The surface covered by this binder was mostly a sheet of beta strands, where hydrophobic side chains alternated with glycines, bordered by loops and a helical stretch. It belonged to a bacterial outer membrane protein beta-barrel domain-containing protein, and the 65-residue minibinder laid two helices across it. All structures and binding outcomes described here were computed, and none came from an assay.

Target sequence: MKYNSERKNRTYHNLYFICSCMILVFSLSIQAQQTNLTKNFGIGSQGATPAFGGVSLRYNGLAPVYLQTVGRFILDDENADHMLGAGVSYAIFEHSGKWNQARLYFTLEGGWRYHKTMDTEKVIVETTTLAAGLAFGGELVFSLGGIPLGLNISIGQGIGRDITSTQSMGIAGVYVGAGIHAYF

Starting binder: MIEPILAFLDIAEPLLEKELERLKEAHKNEKSKNRKQFYGSEIGNVAAALGLTKAMQAVVRALFN

Modelled complex:
């Protein structure tokens, strides 16, 4: 029951959020508003496996090279979760239309994460993660109420290392990235 | 020419579904609490990416075709 409850709650919230965004986007796009979708700065939310995610800032002023940084800083009484990552993307296909932009790109991203938890015996478990990924991705940009909104996903290969006080463990696997950004 | 982004999304969807199923099976079989939490977090990330992929496909098909 706990496994199903945890999985259900996280998946349910993510799906609900995405569905709500789709409804809002569709409603505003009916206004058929043409805007300048080429903006140099973006802010939003970006996630990537393994375990990267947070507030994302983007700089598009060096096209076809695009820069990204992502970070989170989470601290409470028993936990810490700090993450900082940076990436560079090179666009291999770009389309600019009346209602949209679309781009396909290669992305190289690297990052650092610090994670601290305290178990029921008050023992602190600290983990440092260093990771990097190389991925192919796509972004769709369209106007939402006059504001360029970008949706992106990427898939590739990632590597990294988890380091605790007692061991160091390599990680390797599929890199999966997803994000939403507003541009200005 | 929006077709290349739709082609990418159509290829990505089954790859993400396959990865999600792999992670769910790994999570189900994992006995270590730390590794189980890791797989749980990864499931959430891939599920979000899959949902976003489907949302992007819907936007492309509804508004740009």
């Amino acid at each position: 029951m706990k496994y199903n409850s945890e999985r259900k709650n996280r998946t349910y919230h993510n799906l609900y959020f995405i569905c709500s965004c789709m409804i809002l986007v569709f409603s505003l796009s009916i206004q058929a508003q043409q805007t300048n979708l080429t903006k140099n700065f973006g802010i939003g939310s970006q996630g990537a496996t393994p375990a990267f995610g947070g507030v994302s800032l983007r700089y598009n002023g060096l096209a076809p090279v695009y820069l990204q940084t992502v970070g989170r800083f989470i601290l409470d009484d028993e936990n810490a979760d700090h993450m900082l990552g940076a990436g560079v993307s090179y666009a291999i296909f770009e389309h600019s239309g009346k209602w949209n932009q679309a781009r396909l790109y290669f992305t190289l991203e690297g990052g650092w994460r610090y994670h601290k938890t305290m178990d029921t015996e008050k023992v602190i478990v600290e983990t440092t993660t260093l990771a990097a990924g190389l991925a192919f991705g796509g972004e769709l940009v369209f106007s939402l109420g006059g504001i360029p909104l970008g949706l992106n996903i990427s898939i590739g290969q990632g590597i990294g290392r988890d380091i605790t006080s007692t061991q160091s463990m390599g990680i390797a696997g599929v890199y999966v990235g997803a994000g939403i950004h507003a541009y200005f | 020419m929006i077709e290349p982004i739709l082609a990418f999304l159509d290829i990505a969807e089954p790859l993400l579904e396959k990865e999600l199923e792999r992670l769910k099976e790994a999570h189900k079989n994992e006995k270590s609490k730390n590794r189980k939490q890791f797989y749980g977090s990864e499931i959430g990330n891939v599920a979000a990416a899959l949902g976003l992929t489907k949302a992007m496909q819907a936007v492309v098909r509804a508004l740009f075709n």

Each variant was made from, and compared with, the best design so far, called the template. Substitutions always refer to the binder.

## Variant 1

Following L9->F + R35->Q + E42->Q + A49->M, the target was predicted to be bound far worse than by the template. Binder L9 had rested on target I153 and E42 on target T49 and P50, while R35 and A49 only grazed the surface. The variant could not be placed reliably. Methionine may have been too large for the space beside target V176 to A178, but no single substitution could be blamed.

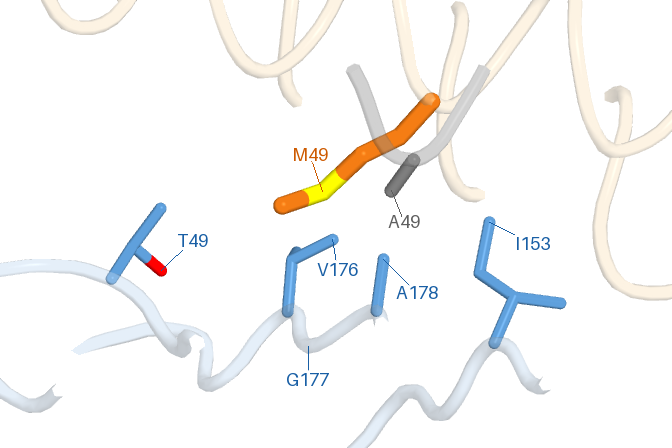
A49->M near target T49, I153 and V176 to A178, with the old side chain gray, the new one orange and target residues blue. Only one of the repeated predictions is pictured each time, with dashes for its possible hydrogen bonds; some don't hold up in repeat predictions, and the text doesn't count them.

## Variant 2

Within the binder, F8->L sharply decreased predicted affinity. The F8 ring, on the first helix, had lain across target L104, F136, G137, G138 and I153, and no dependable pose emerged with leucine. Glycines leave a strand's backbone exposed, which probably suited a broad, flat ring better than a branched chain.

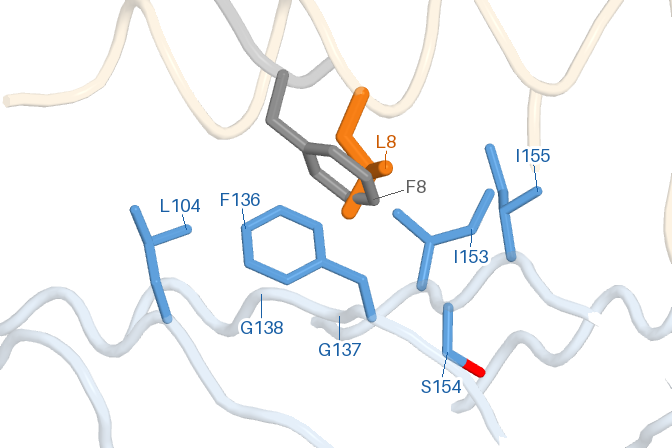
F8->L among target L104, F136 to G138 and I153 to I155.

## Variant 3

Between A12->E + L16->F + F38->M + E42->D and the template, a large advantage in predicted binding went to the template. Binder A12 had skimmed target I153 and I155, L16 had met target I155 and V176, and F38 and E42 had shared target P50. The new arrangement was uncertain. A charge or extra bulk against the hydrophobic strands was a plausible cause, though neither was isolated.

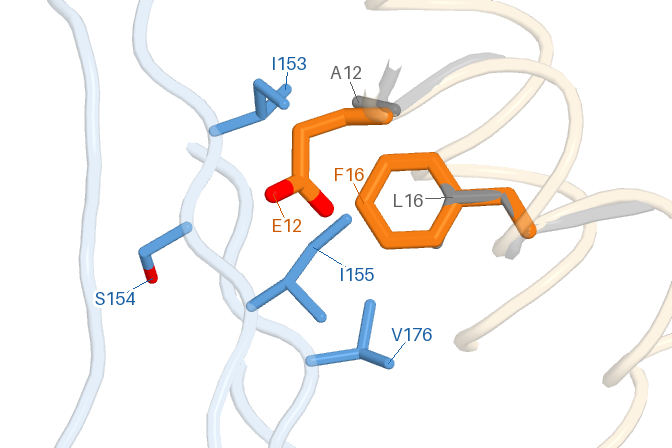
L16->F and A12->E, laid onto the template's pose, beside target I153 to I155 and V176.

## Variant 4

In terms of modelled binding, F8->N made the binder far inferior to the template. No trustworthy complex remained to inspect. Small, polar asparagine presumably could not replace the ring's cover over target G137, G138 and their hydrophobic neighbours.

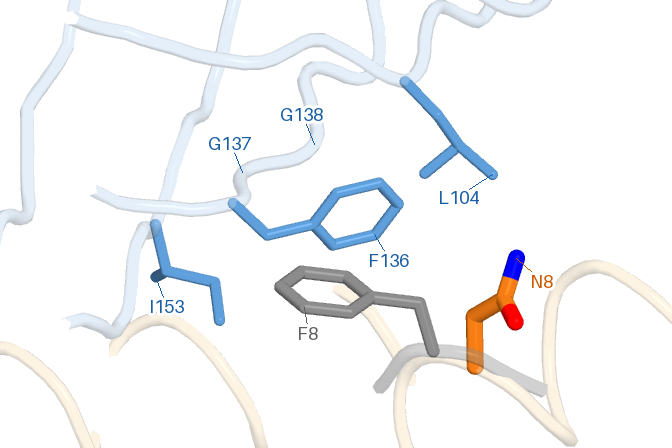
F8->N, laid onto the template's pose, with target L104, F136 to G138 and I153.

## Variant 5

E42->Y left the predicted interaction essentially alone. Like glutamate, tyrosine on the second helix leaned on target T49 and P50, although the pose shifted and binder M56 reached target I153. This position apparently did not require a negative charge. The template was kept.

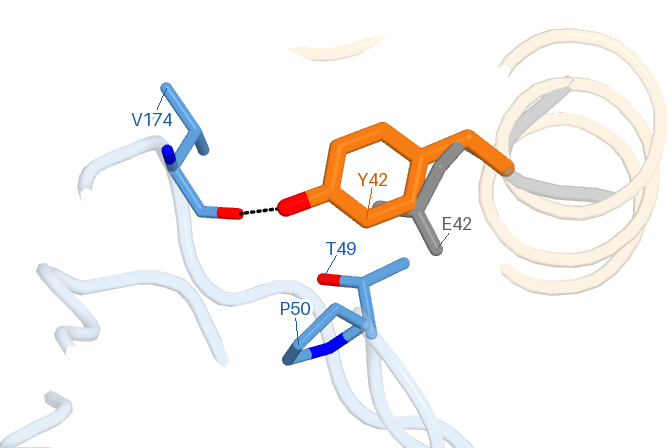
E42->Y near target T49, P50 and V174, with the template laid onto the new pose.

## Variant 6

Following G51->M, the target was expected to be bound about as well as by the template. Neither residue at this second-helix position held a lasting target contact, so the added side chain seemed to have nothing to grip.

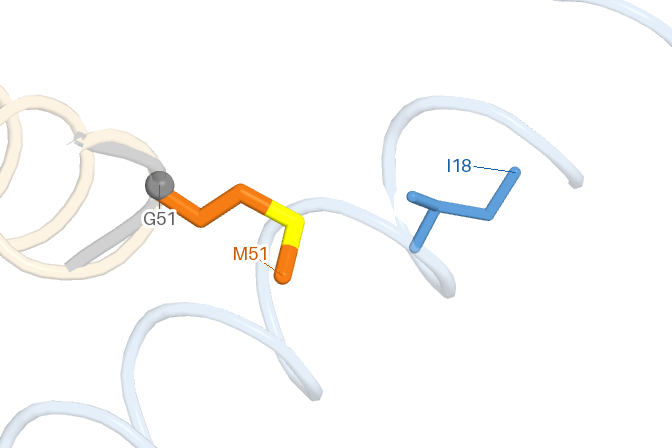
G51->M with target I18.

## Variant 7

The E19->K substitution decreased the binder's computed affinity. Both side chains reached from the first helix to target V174, but the pose moved and binder L63 picked up target W99. The charge reversal may have mattered, although the contacts did not show how.

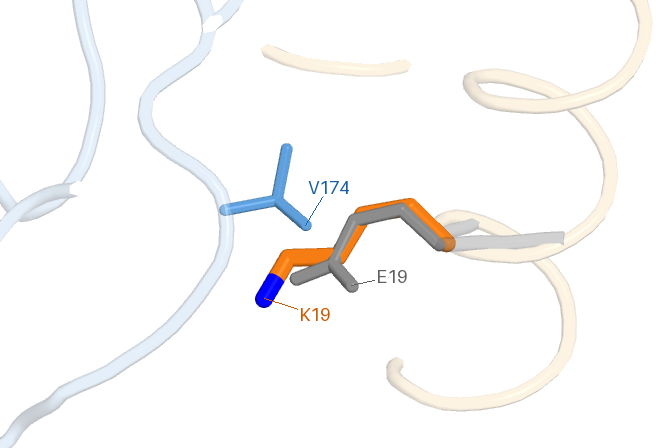
E19->K beside target V174, with the template laid onto the new pose.

## Variant 8

When F64->N was set against the template, the advantage in predicted binding went to the variant. F64, in the binder's terminal loop, had lain against target W99 and N100, whereas asparagine made no steady contact. In a shifted pose, binder L63 took over both loop residues and L52 gained target I180. Removing the ring perhaps let the second helix settle more favorably. This variant became the template.

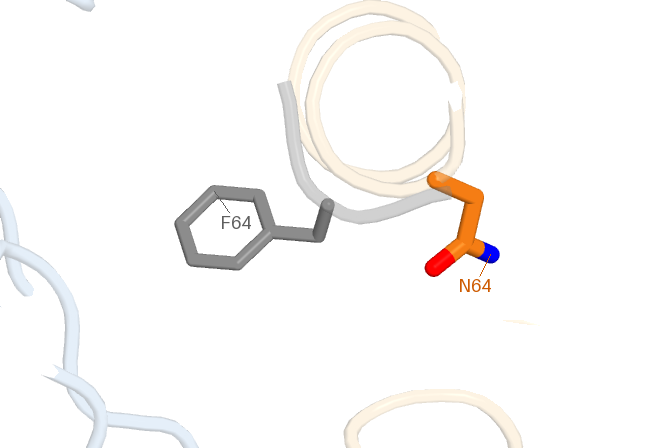
F64->N, with the template laid onto the new pose and no target residue near enough to draw.

## Variant 9

In modelled binding, A12->I made the binder inferior to the template. Alanine on the first helix had only brushed target I153 and I155. Isoleucine pressed on I153, and binder L15 gained I155, but binder L9, L16 and L52 lost target I153, I155 and G179, respectively. The larger residue apparently made its contact at its neighbours' expense.

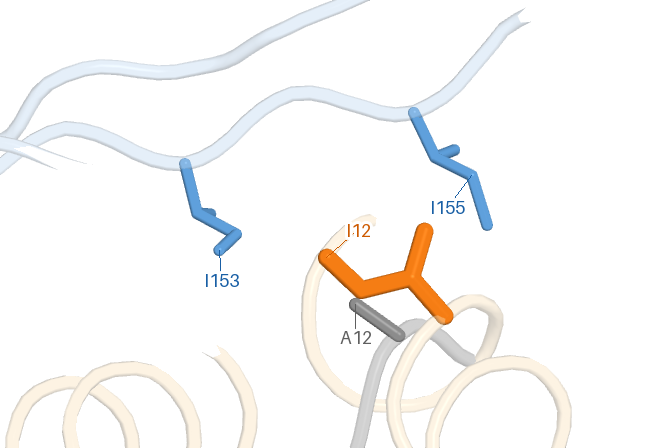
A12->I beside target I153 and I155.

## Variant 10

V59->L left the computed interaction much as it was. Leucine, late in the second helix, kept target L140 and added F142, while binder L52 came away from target A178, G179 and I180. Gain and loss may have cancelled, and valine stayed.

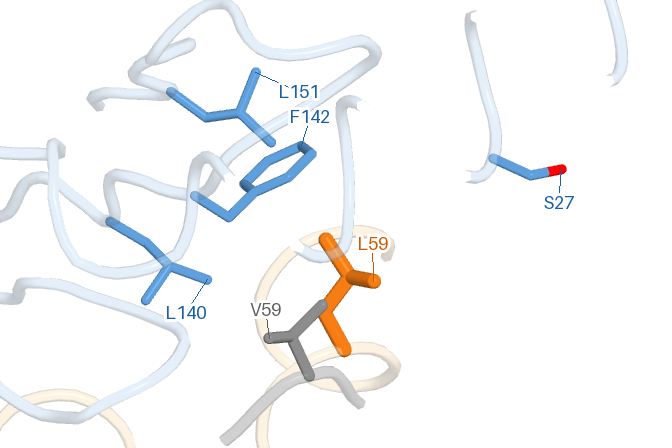
V59->L among target S27, L140, F142 and L151.

## Variant 11

Following A58->Q, predicted binding was about as good as the template's. Neither side chain on the second helix engaged the target consistently, and the parting of binder L52 from target I180 had no evident cost.

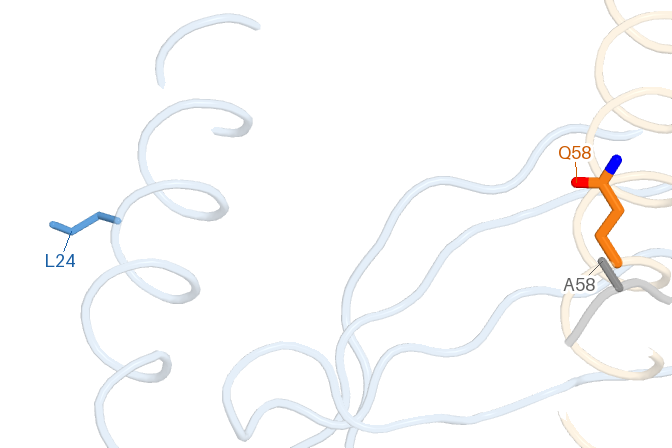
A58->Q with target L24.

## Variant 12

Together, M1->Y + E42->Q + T53->W + K54->Y greatly decreased predicted affinity. Binder Y1 rested on target H95 without the backbone hydrogen bond that M1 had made, and the hydrogen bond from position 42 moved from the backbone of target A51 to that of P50. Binder W53 bore on target I153, which threonine had scarcely reached, while position 54 stayed free. As the pose shifted, binder L15 gained target I155 and L52 lost target L151 and I180. Tryptophan may have displaced its neighbour, but it was not tested alone.

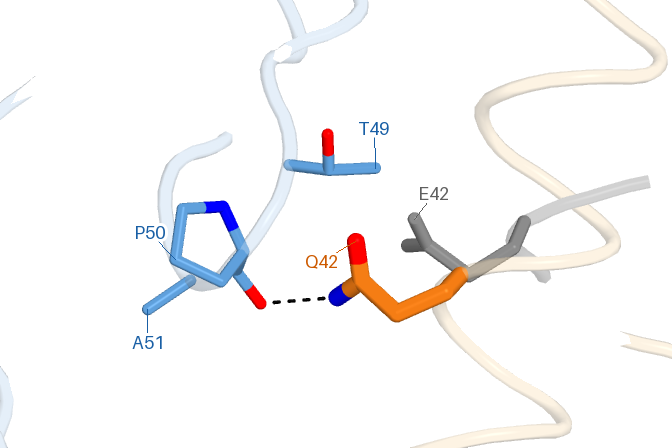
E42->Q beside target T49, P50 and A51.

## Variant 13

K24->N and the template roughly tied in computed binding. Neither lysine nor asparagine at this first-helix site had a stable partner on the target. Binder L63 lost target W99 without apparent consequence.

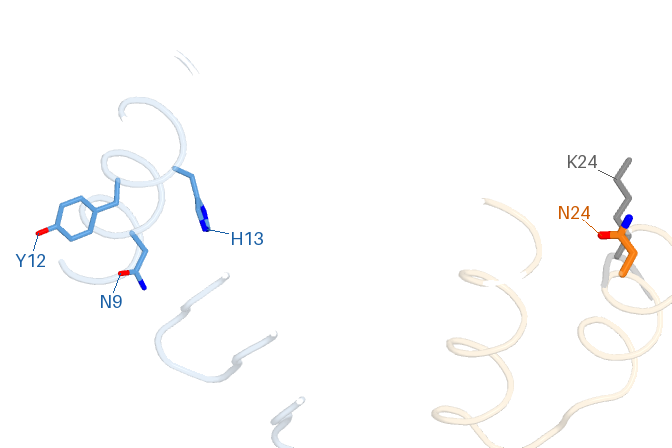
K24->N with target N9, Y12 and H13.

## Variant 14

For predicted binding, F8->M made the binder far inferior to the template. As with leucine and asparagine, no convincing pose was found. Methionine is sizeable and hydrophobic, so the patch around target G137 and G138 seemed to require the ring's shape as well as its nonpolar character.

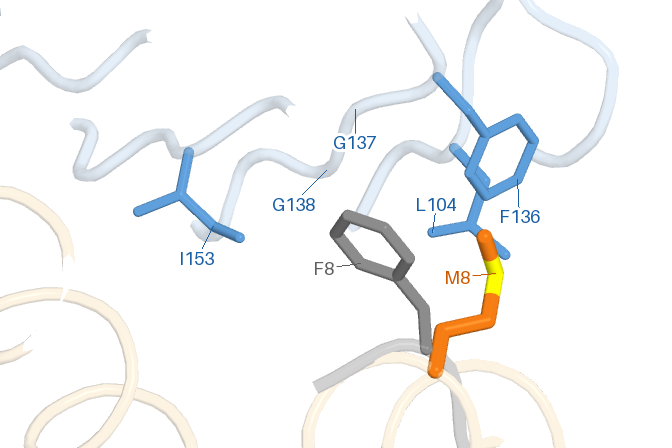
F8->M, laid onto the template's pose, with target L104, F136 to G138 and I153.

## Variant 15

L52->M left the modelled interaction about unchanged. Methionine on the second helix held target L151 and I153 but gave up A178 to I180, while binder T53 gained target I153. Either hydrophobic chain appeared adequate, and leucine was retained.

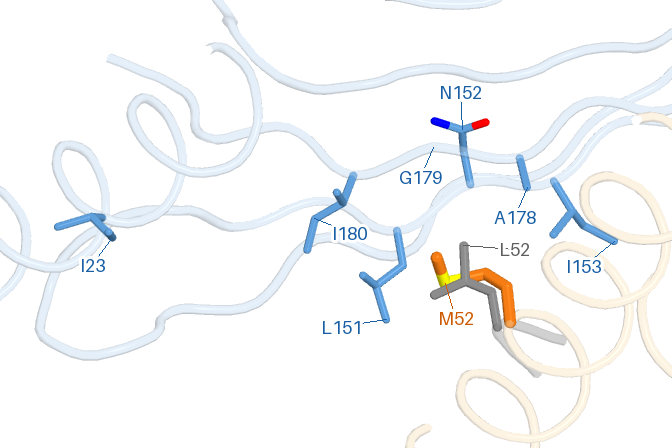
L52->M among target I23, L151 to I153 and A178 to I180.

## Variant 16

Following M1->D, the target was predicted to be bound better than by the template. The binder's first residue kept its backbone hydrogen bond to target H95, and binder L63 lost target W99, so the contacts did not explain the gain. Aspartate often stabilizes the start of a helix and may have done so here. D1 joined N64 in the template.

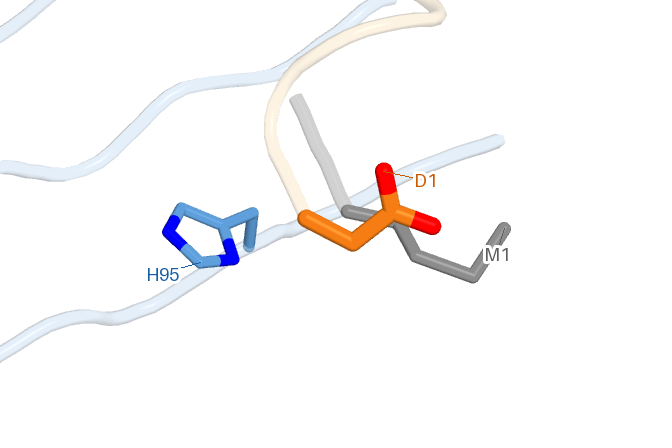
M1->D beside target H95.

## Variant 17

Within the binder, I5->F increased predicted affinity. Phenylalanine met the same target residues as isoleucine: A102, L104, G138, E139 and L140. One helical turn from F8, a second ring probably filled this shallow surface more fully. Elsewhere, binder I2 gained target A102, and V59 and V60 gained target W99, while binder M56, V59 and L63 lost target N152, L140 and N100, respectively. F5 was carried forward.

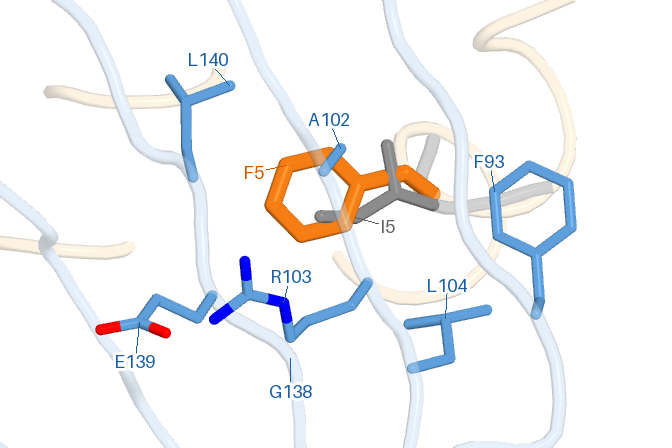
I5->F among target F93, A102 to L104, G138, E139 and L140.

## Variant 18

Between N34->V + S41->D + E42->D + V59->I and the template, predicted binding favored the variant. Along the second helix, V34 settled on target H115 and V125, where asparagine had only grazed V125. Binder D41, replacing an unengaged serine, formed a salt bridge with target R113 despite the like charge of nearby target D81. Binder D42 kept target T49 but lost the hydrogen bond to target A51, and I59 added target F142 to W99. Binder Q37 and F38 also gained target H115 and R113, respectively. The wider interface plausibly helped, though no one substitution could be credited, and all four were kept.

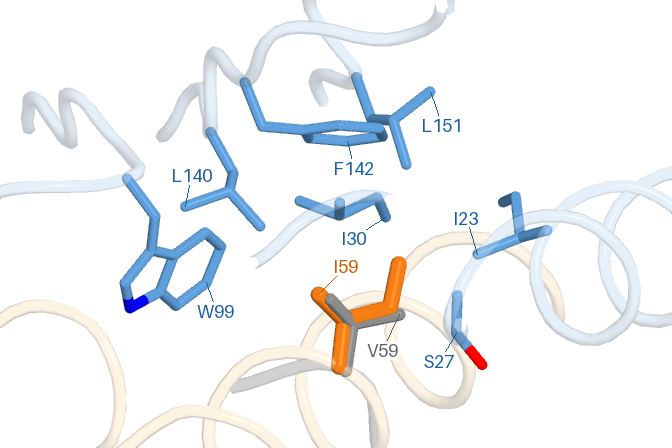
V59->I among target I23, S27, I30, W99, L140, F142 and L151.

## The resulting design

Variant 18 was the best overall and was predicted to bind far better than the starting binder. It carried M1->D + I5->F + N34->V + S41->D + E42->D + V59->I + F64->N.

Final binder: DIEPFLAFLDIAEPLLEKELERLKEAHKNEKSKVRKQFYGDDIGNVAAALGLTKAMQAIVRALNN

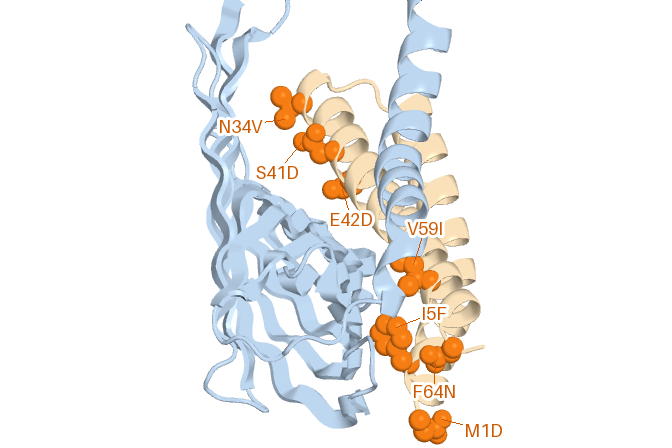
The final complex, with the target pale blue, the binder pale orange and side chains that differ from the start as orange spheres.

The predictions favored phenylalanine at binder positions 5 and 8, over the strands around target L104, G137 and G138. Hydrophobic side chains at binder 9, 16, 46, 52 and 56 covered the adjoining strands, and those at 59, 60 and 63 gathered around target W99. At the binder's ends, the favored residues were polar: aspartate at 1 and asparagine at 64. Valine at 34 and aspartate at 41, facing target H115 and R113, were supported only as part of a group.

Binder positions 24, 42, 51 and 58 tolerated the single substitutions tried. The predictions argued against enlarging A12, placing lysine at 19 and, most strongly, giving up the ring at position 8.